# Reshaping a minibinder against a putative immunity protein

On a putative immunity protein from Paracholeplasma manati, a 64-residue minibinder covers a helical surface rich in histidines, basic side chains and nonpolar patches, along with an adjoining loop. Nothing here was measured: every structure and every effect on binding is a computed prediction.

Target sequence: MNYIDIIEQRQQKKRKILVEQTDVLLEPLKTALEQASHKVQVLFAFRCVESLKEVLDDFHTDHGLLKRALENGRRWARGEIKMTLVRPDILAIHQLAKETTSPILTAYLHAYAQGLSVIHTPKHALGLPIYELTGLILQQPNNLSLLEEKVRTYLHLLNEAKAQPFTGTWAKFIQG

Starting binder: WEELFRKMNKKEKKKFKKKMKKKMKKYMKKYFGPGNEWLFDDLVSMFFDDGDDDEFVKFLDIFF

Each step mutates the running best, initially the starting binder, and is judged against it.

## Step 1: Ser45Asp and Ile62Pro

Together, Ser45Asp and Ile62Pro weaken predicted affinity and are dropped. The binder's Ile62, in helix 4, rests against target Leu91, His94 and Gln95, while its Ser45 only grazes target His120. The variant cannot be placed reliably. Proline may distort the helix, but the aspartate could share the blame.

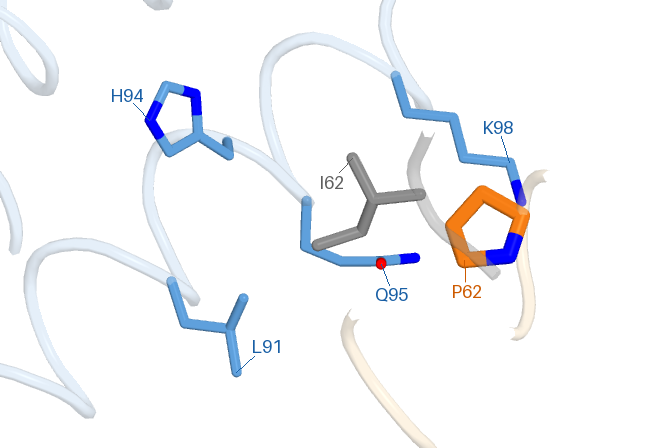
Ile62Pro overlaid on the earlier pose, with the old side chain gray, the new one orange, and target Leu91, His94, Gln95 and Lys98 blue. Only one of the repeated predictions is pictured each time, with dashes for its possible hydrogen bonds; the text counts only contacts that most of the models share.

## Step 2: Lys29Leu, Phe32Asp and Pro34Ile

Carrying Lys29Leu, Phe32Asp and Pro34Ile, the binder forms a weaker predicted interaction than the running best, which stays. Of the three original residues, only Phe32 makes substantial contact, against target Lys16 and Ile17. No dependable pose emerges, but replacing an aromatic ring with a carboxylate plausibly sacrifices that packing.

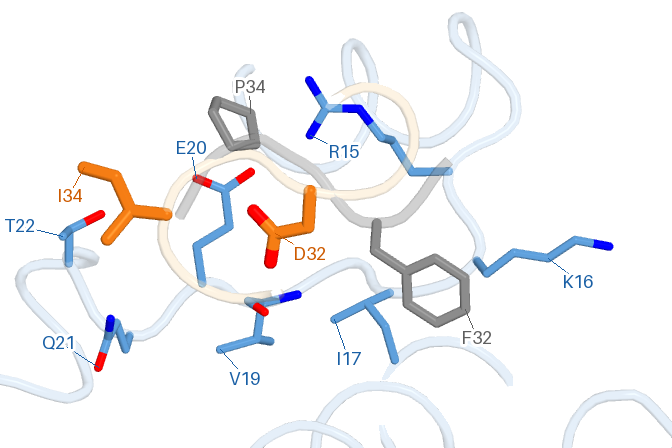
Phe32Asp and Pro34Ile overlaid on the earlier pose, near target Arg15, Lys16, Ile17 and Glu20.

## Step 3: Tyr31Asp and Leu43Met

Tyr31Asp and Leu43Met give what is predicted to be a better binder, and both are carried forward. In helix 2, Asp31 keeps the tyrosine's backbone hydrogen bond with target Lys16 and adds packing and a salt bridge to that lysine. Binder Met43, like the leucine, only brushes the target. Elsewhere, binder Asp50 gains a hydrogen bond to target His120. Charge pairing is an attractive explanation, though neither mutation is tested alone.

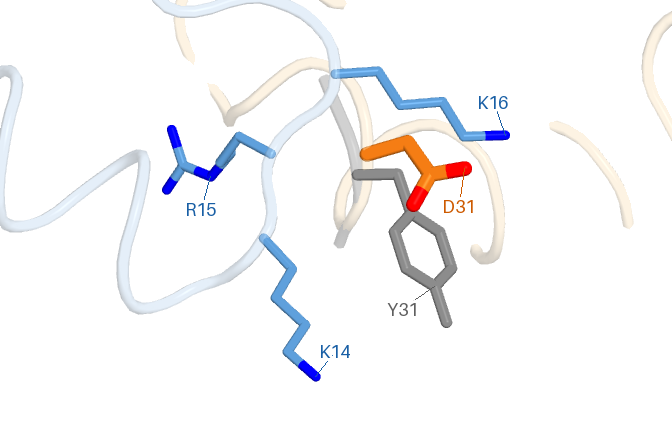
Tyr31Asp beside target Lys14, Arg15 and Lys16.

## Step 4: Glu55Lys

The binder bearing Glu55Lys is predicted to engage the target far less tightly than the running best, and is discarded. Glu55, in binder helix 4, lies against target Arg87 and Leu91 and forms a salt bridge with the arginine. The variant has no trustworthy pose, but this lone charge reversal probably turns attraction into repulsion.

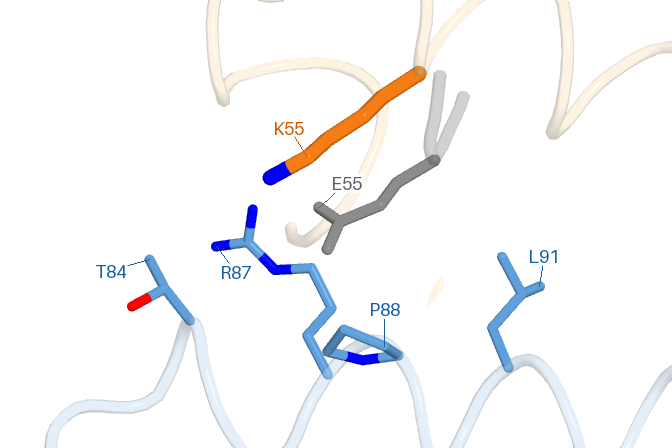
Glu55Lys with target Thr84, Arg87, Pro88 and Leu91.

## Step 5: Asn36Lys, Glu55Pro and Phe59Tyr

Asn36Lys, Glu55Pro and Phe59Tyr sharply weaken predicted affinity and are not kept. Binder Asn36 normally hydrogen-bonds to the backbone of target Val19 and Gln21, and binder Phe59 leans on target Leu91. The new arrangement is uncertain. Losing the asparagine's bonds, removing the acid and putting proline in a helix could each contribute.

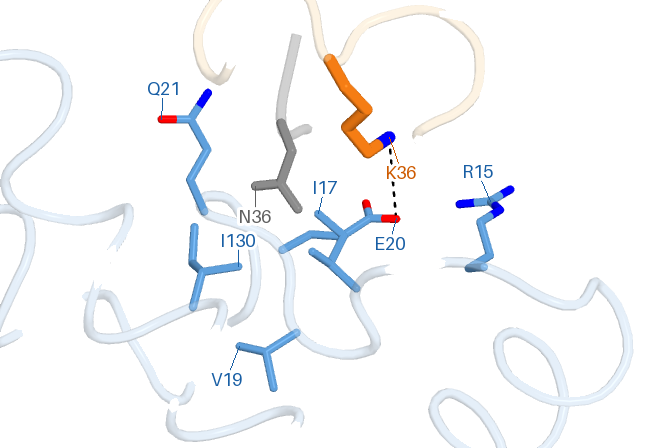
Asn36Lys near target Val19, Glu20, Gln21 and Ile130.

## Step 6: Phe32Trp and Glu55Tyr

With Phe32Trp and Glu55Tyr, the modelled interaction is weaker, so the running best stands. The tryptophan meets target Ile17 as the phenylalanine does. The tyrosine covers target Arg87, Pro88 and Leu91 but forms no salt bridge, and the bridge from binder Asp31 also disappears. Broader packing seems a poor exchange for paired charges.

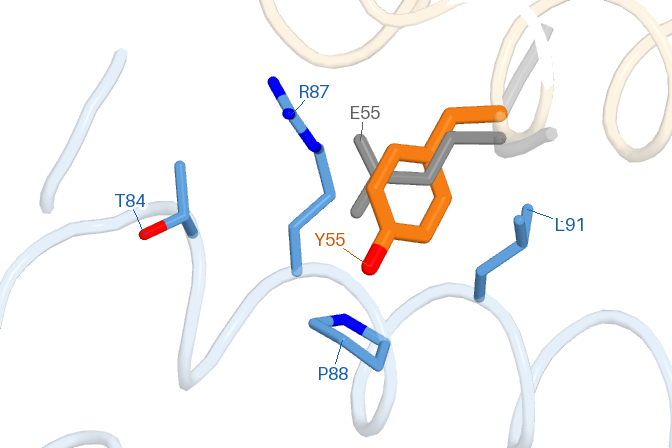
Glu55Tyr beside target Arg87, Pro88 and Leu91.

## Step 7: Ile62Asn

Ile62Asn leaves predicted binding about on par with the running best and is not adopted. The asparagine gives up contact with target His94, keeps Leu91, and hydrogen-bonds to Gln95, while its backbone bonds to target Lys98. Polar gains may offset losses here and along the target's loop.

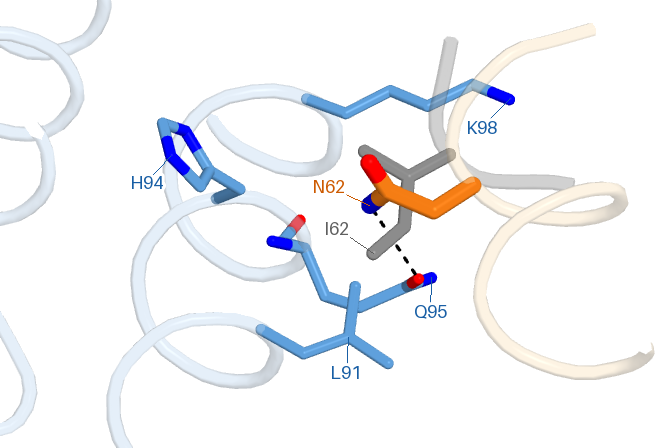
Ile62Asn among target Leu91, His94, Gln95 and Lys98.

## Step 8: Asn36Pro and Lys58Tyr

Bearing Asn36Pro and Lys58Tyr, the binder is expected to hold the target far less tightly, and both are rejected. Its Lys58 only skims target Leu91, so suspicion falls on the proline, which cannot donate hydrogen bonds to the target's backbone as asparagine does. No reliable pose is available to check this.

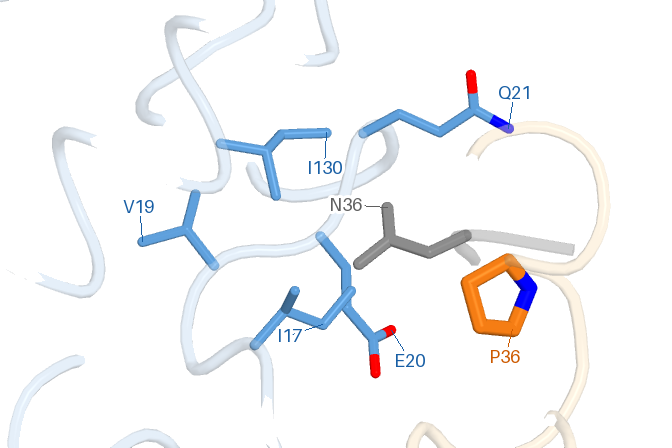
Asn36Pro near target Val19, Glu20 and Gln21.

## Step 9: Phe32Tyr, Met46Leu and Lys58Arg

Phe32Tyr, Met46Leu and Lys58Arg leave predicted affinity roughly as is, and the running best remains. The tyrosine adds a hydrogen bond to target Tyr131, and the arginine settles against target Leu91. The leucine keeps target Arg87 and His120 but trades Ile90 and Ser117 for Met83. These changes may cancel out.

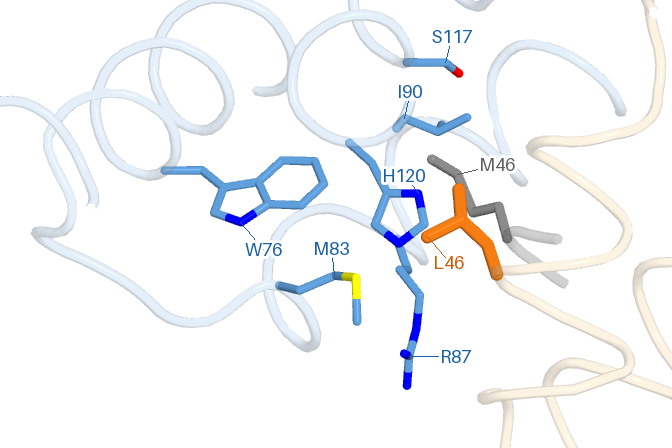
Met46Leu with target Met83, Arg87, Ile90, Ser117 and His120.

## Step 10: Asp42Glu, Phe59Leu and Phe63Leu

Carrying Asp42Glu, Phe59Leu and Phe63Leu, the binder makes a weaker computed interaction and is set aside. The longer acid hydrogen-bonds to target Gln114 and Ser117 instead of His124. Binder Leu59 still reaches target Leu91, but binder Leu63 loses the phenylalanine's contacts with target His94 and His110. Either the redirected acid or the missing ring could be responsible.

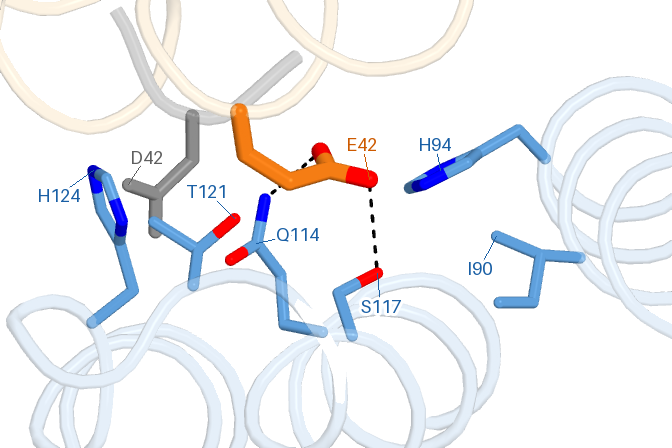
Asp42Glu near target Gln114, Ser117, Thr121 and His124.

## Step 11: Lys30Phe, Asp42Ile and Ile62Val

Lys30Phe, Asp42Ile and Ile62Val yield a poorer predicted binder and go no further. Binder position 30 hardly meets target Arg15 either way. The new isoleucine touches target Ser117, Thr121 and His124 without the aspartate's hydrogen bond, and the shorter valine no longer reaches target His94. Their effects cannot be separated.

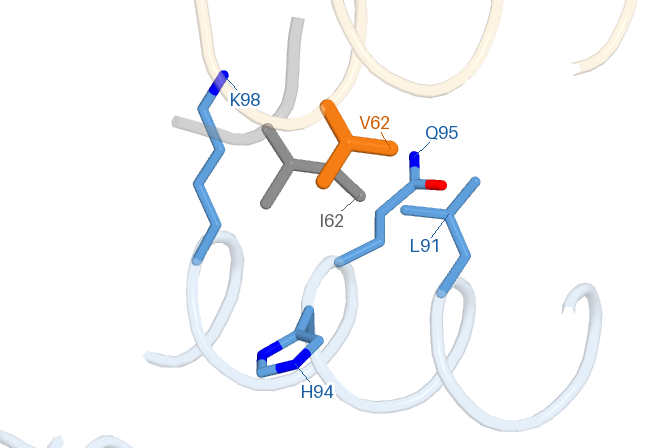
Ile62Val beside target Leu91, His94, Gln95 and Lys98.

## Step 12: Pro34Asn and Asn36Arg

The binder bearing Pro34Asn and Asn36Arg is modelled as engaging less tightly, so neither is retained. Its position 34 remains peripheral, while the arginine finds no stable partner and the bonds to the backbone of target Val19 and Gln21 vanish. A short amide appears to suit this meeting of loops.

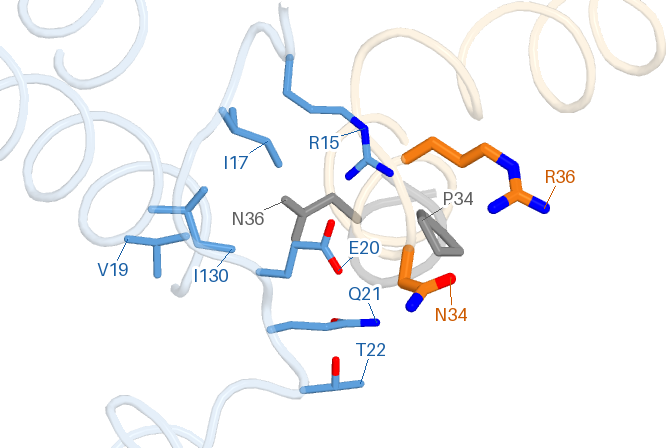
Asn36Arg and Pro34Asn near target Val19, Glu20, Gln21 and Thr22.

## Step 13: Asp42Ala

Asp42Ala improves predicted affinity and joins the running best. In helix 3, the aspartate touches target Thr121 and hydrogen-bonds to His124; alanine simply nestles against target Lys123 and His124. Binder Leu39 gains contact with target Gly127 and Ile130, while binder Asn36 and Trp38 leave that isoleucine.

Partly burying a carboxylate strips away water, a cost its hydrogen bond may not repay. Small size may matter too, since the variants with glutamate or isoleucine here fare worse, albeit with other mutations present.

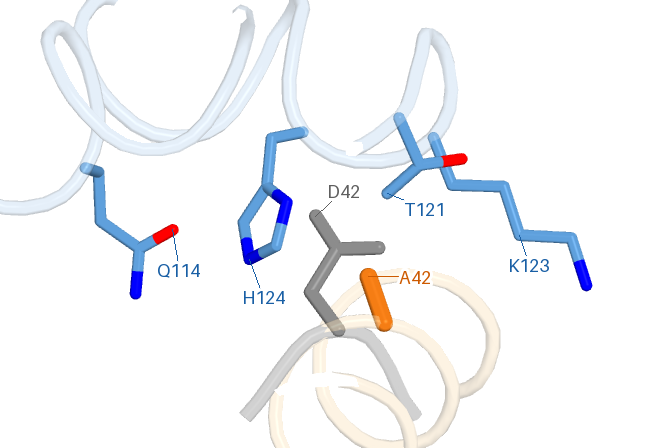
Asp42Ala with target Gln114, Thr121, Lys123 and His124.

## Step 14: Met20Phe, Ser45Gln and Asp53Ser

With Met20Phe, Ser45Gln and Asp53Ser, the predicted interaction roughly matches that of the running best, which is unchanged. Binder positions 20 and 53 make no lasting contact before or after. The glutamine lies against target His120 and hydrogen-bonds to Lys123, yet these added contacts bring no clear net benefit.

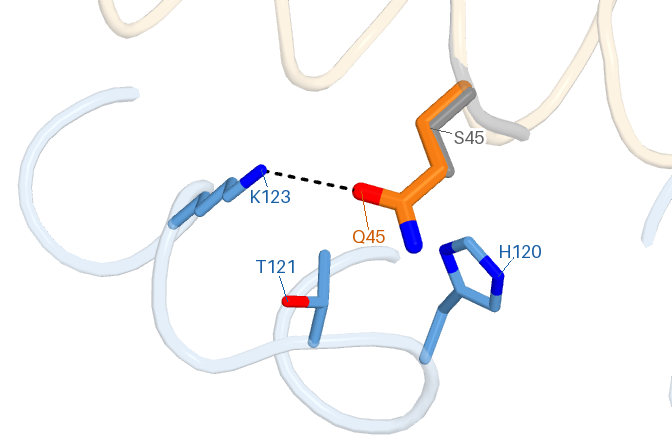
Ser45Gln beside target His120, Thr121 and Lys123.

## Step 15: Phe48Val, Asp50Glu and Asp61Asn

Phe48Val, Asp50Glu and Asp61Asn make a better predicted binder, which becomes the running best. The glutamate preserves the aspartate's contacts with target Met83, Arg87 and His120, and now packs against that histidine as well as hydrogen-bonding to it. Binder position 48 has no consistent contact either way, and binder Asn61 retains the backbone bond to target Lys98. The acid's extra reach may help, but no variant isolates it.

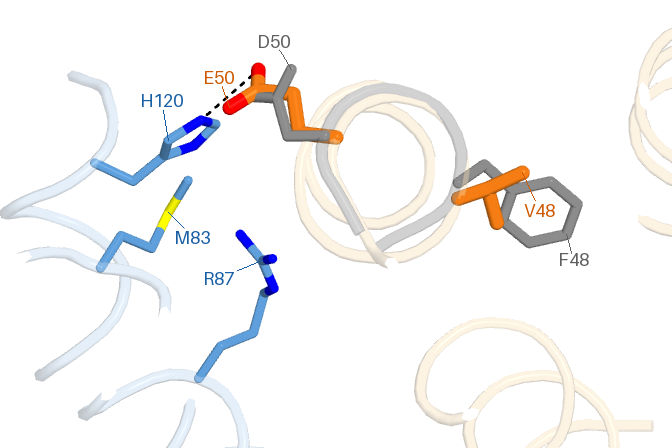
Asp50Glu and Phe48Val with target Met83, Arg87 and His120.

## Step 16: Lys17Arg, Ser45Gln and Glu55Asp

Bearing Lys17Arg, Ser45Gln and Glu55Asp, the binder is expected to engage about as tightly as the running best and does not replace it. Its position 17 stays out of steady contact, and the glutamine again meets target His120. The aspartate preserves the salt bridge to target Arg87, suggesting that charge matters more than length here.

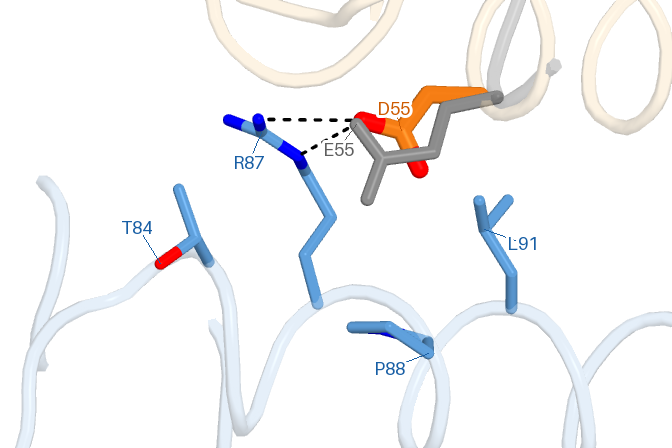
Glu55Asp near target Arg87, Pro88 and Leu91.

## Step 17: Glu50Ile, Glu55Gln and Phe59Leu

Glu50Ile, Glu55Gln and Phe59Leu greatly weaken predicted affinity and are dropped. The isoleucine touches only target Arg87, losing Met83 and His120. The glutamine and leucine both contact target Leu91, but the salt bridge to Arg87 is gone. Removing two acids from this basic surface is the likeliest cause.

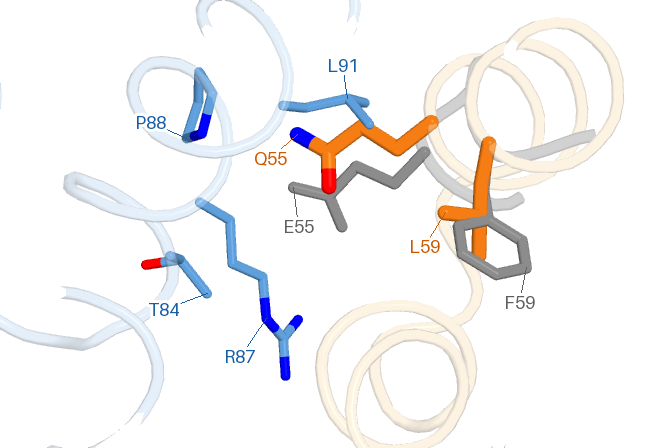
Glu55Gln and Phe59Leu beside target Arg87, Pro88 and Leu91.

## The resulting design

The overall best comes from step 15 and carries Tyr31Asp, Asp42Ala, Leu43Met, Phe48Val, Asp50Glu and Asp61Asn. It is predicted to bind far better than the start, with a confidently modelled interface.

Final binder: WEELFRKMNKKEKKKFKKKMKKKMKKYMKKDFGPGNEWLFDAMVSMFVDEGDDDEFVKFLNIFF

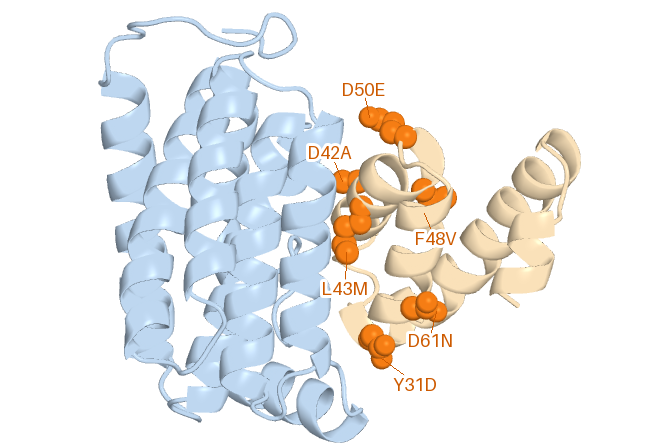
The whole final complex, with the target pale blue, the binder pale orange and side chains that differ from the start as orange spheres.

## What this target wants from a binder

The predictions favor acids around target Arg87 and His120: glutamate or aspartate at binder position 55, and glutamate at 50, though the latter's benefit is seen only in combination. At binder position 42, facing target Lys123 and His124, they favor a small, neutral alanine.

Along the target's loop, they favor binder Asn36 for bonding to the backbone, and an aromatic ring at binder position 32 against target Ile17. Binder Asp31 suits target Lys16, although its salt bridge does not persist in the final model.

Nonpolar binder residues supply much of the remaining interface. Leu39 covers target Gly127 and Ile130, Met46 and Phe47 lie around target Arg87, and Ile62 and Phe63 meet target His94. Binder position 62 also tolerates asparagine.

The clearest thing to avoid is a positive charge at binder position 55. Combined mutations also argue against removing that acid, replacing Asn36, losing the rings at 32 or 63, and placing proline in the binder's helix 4.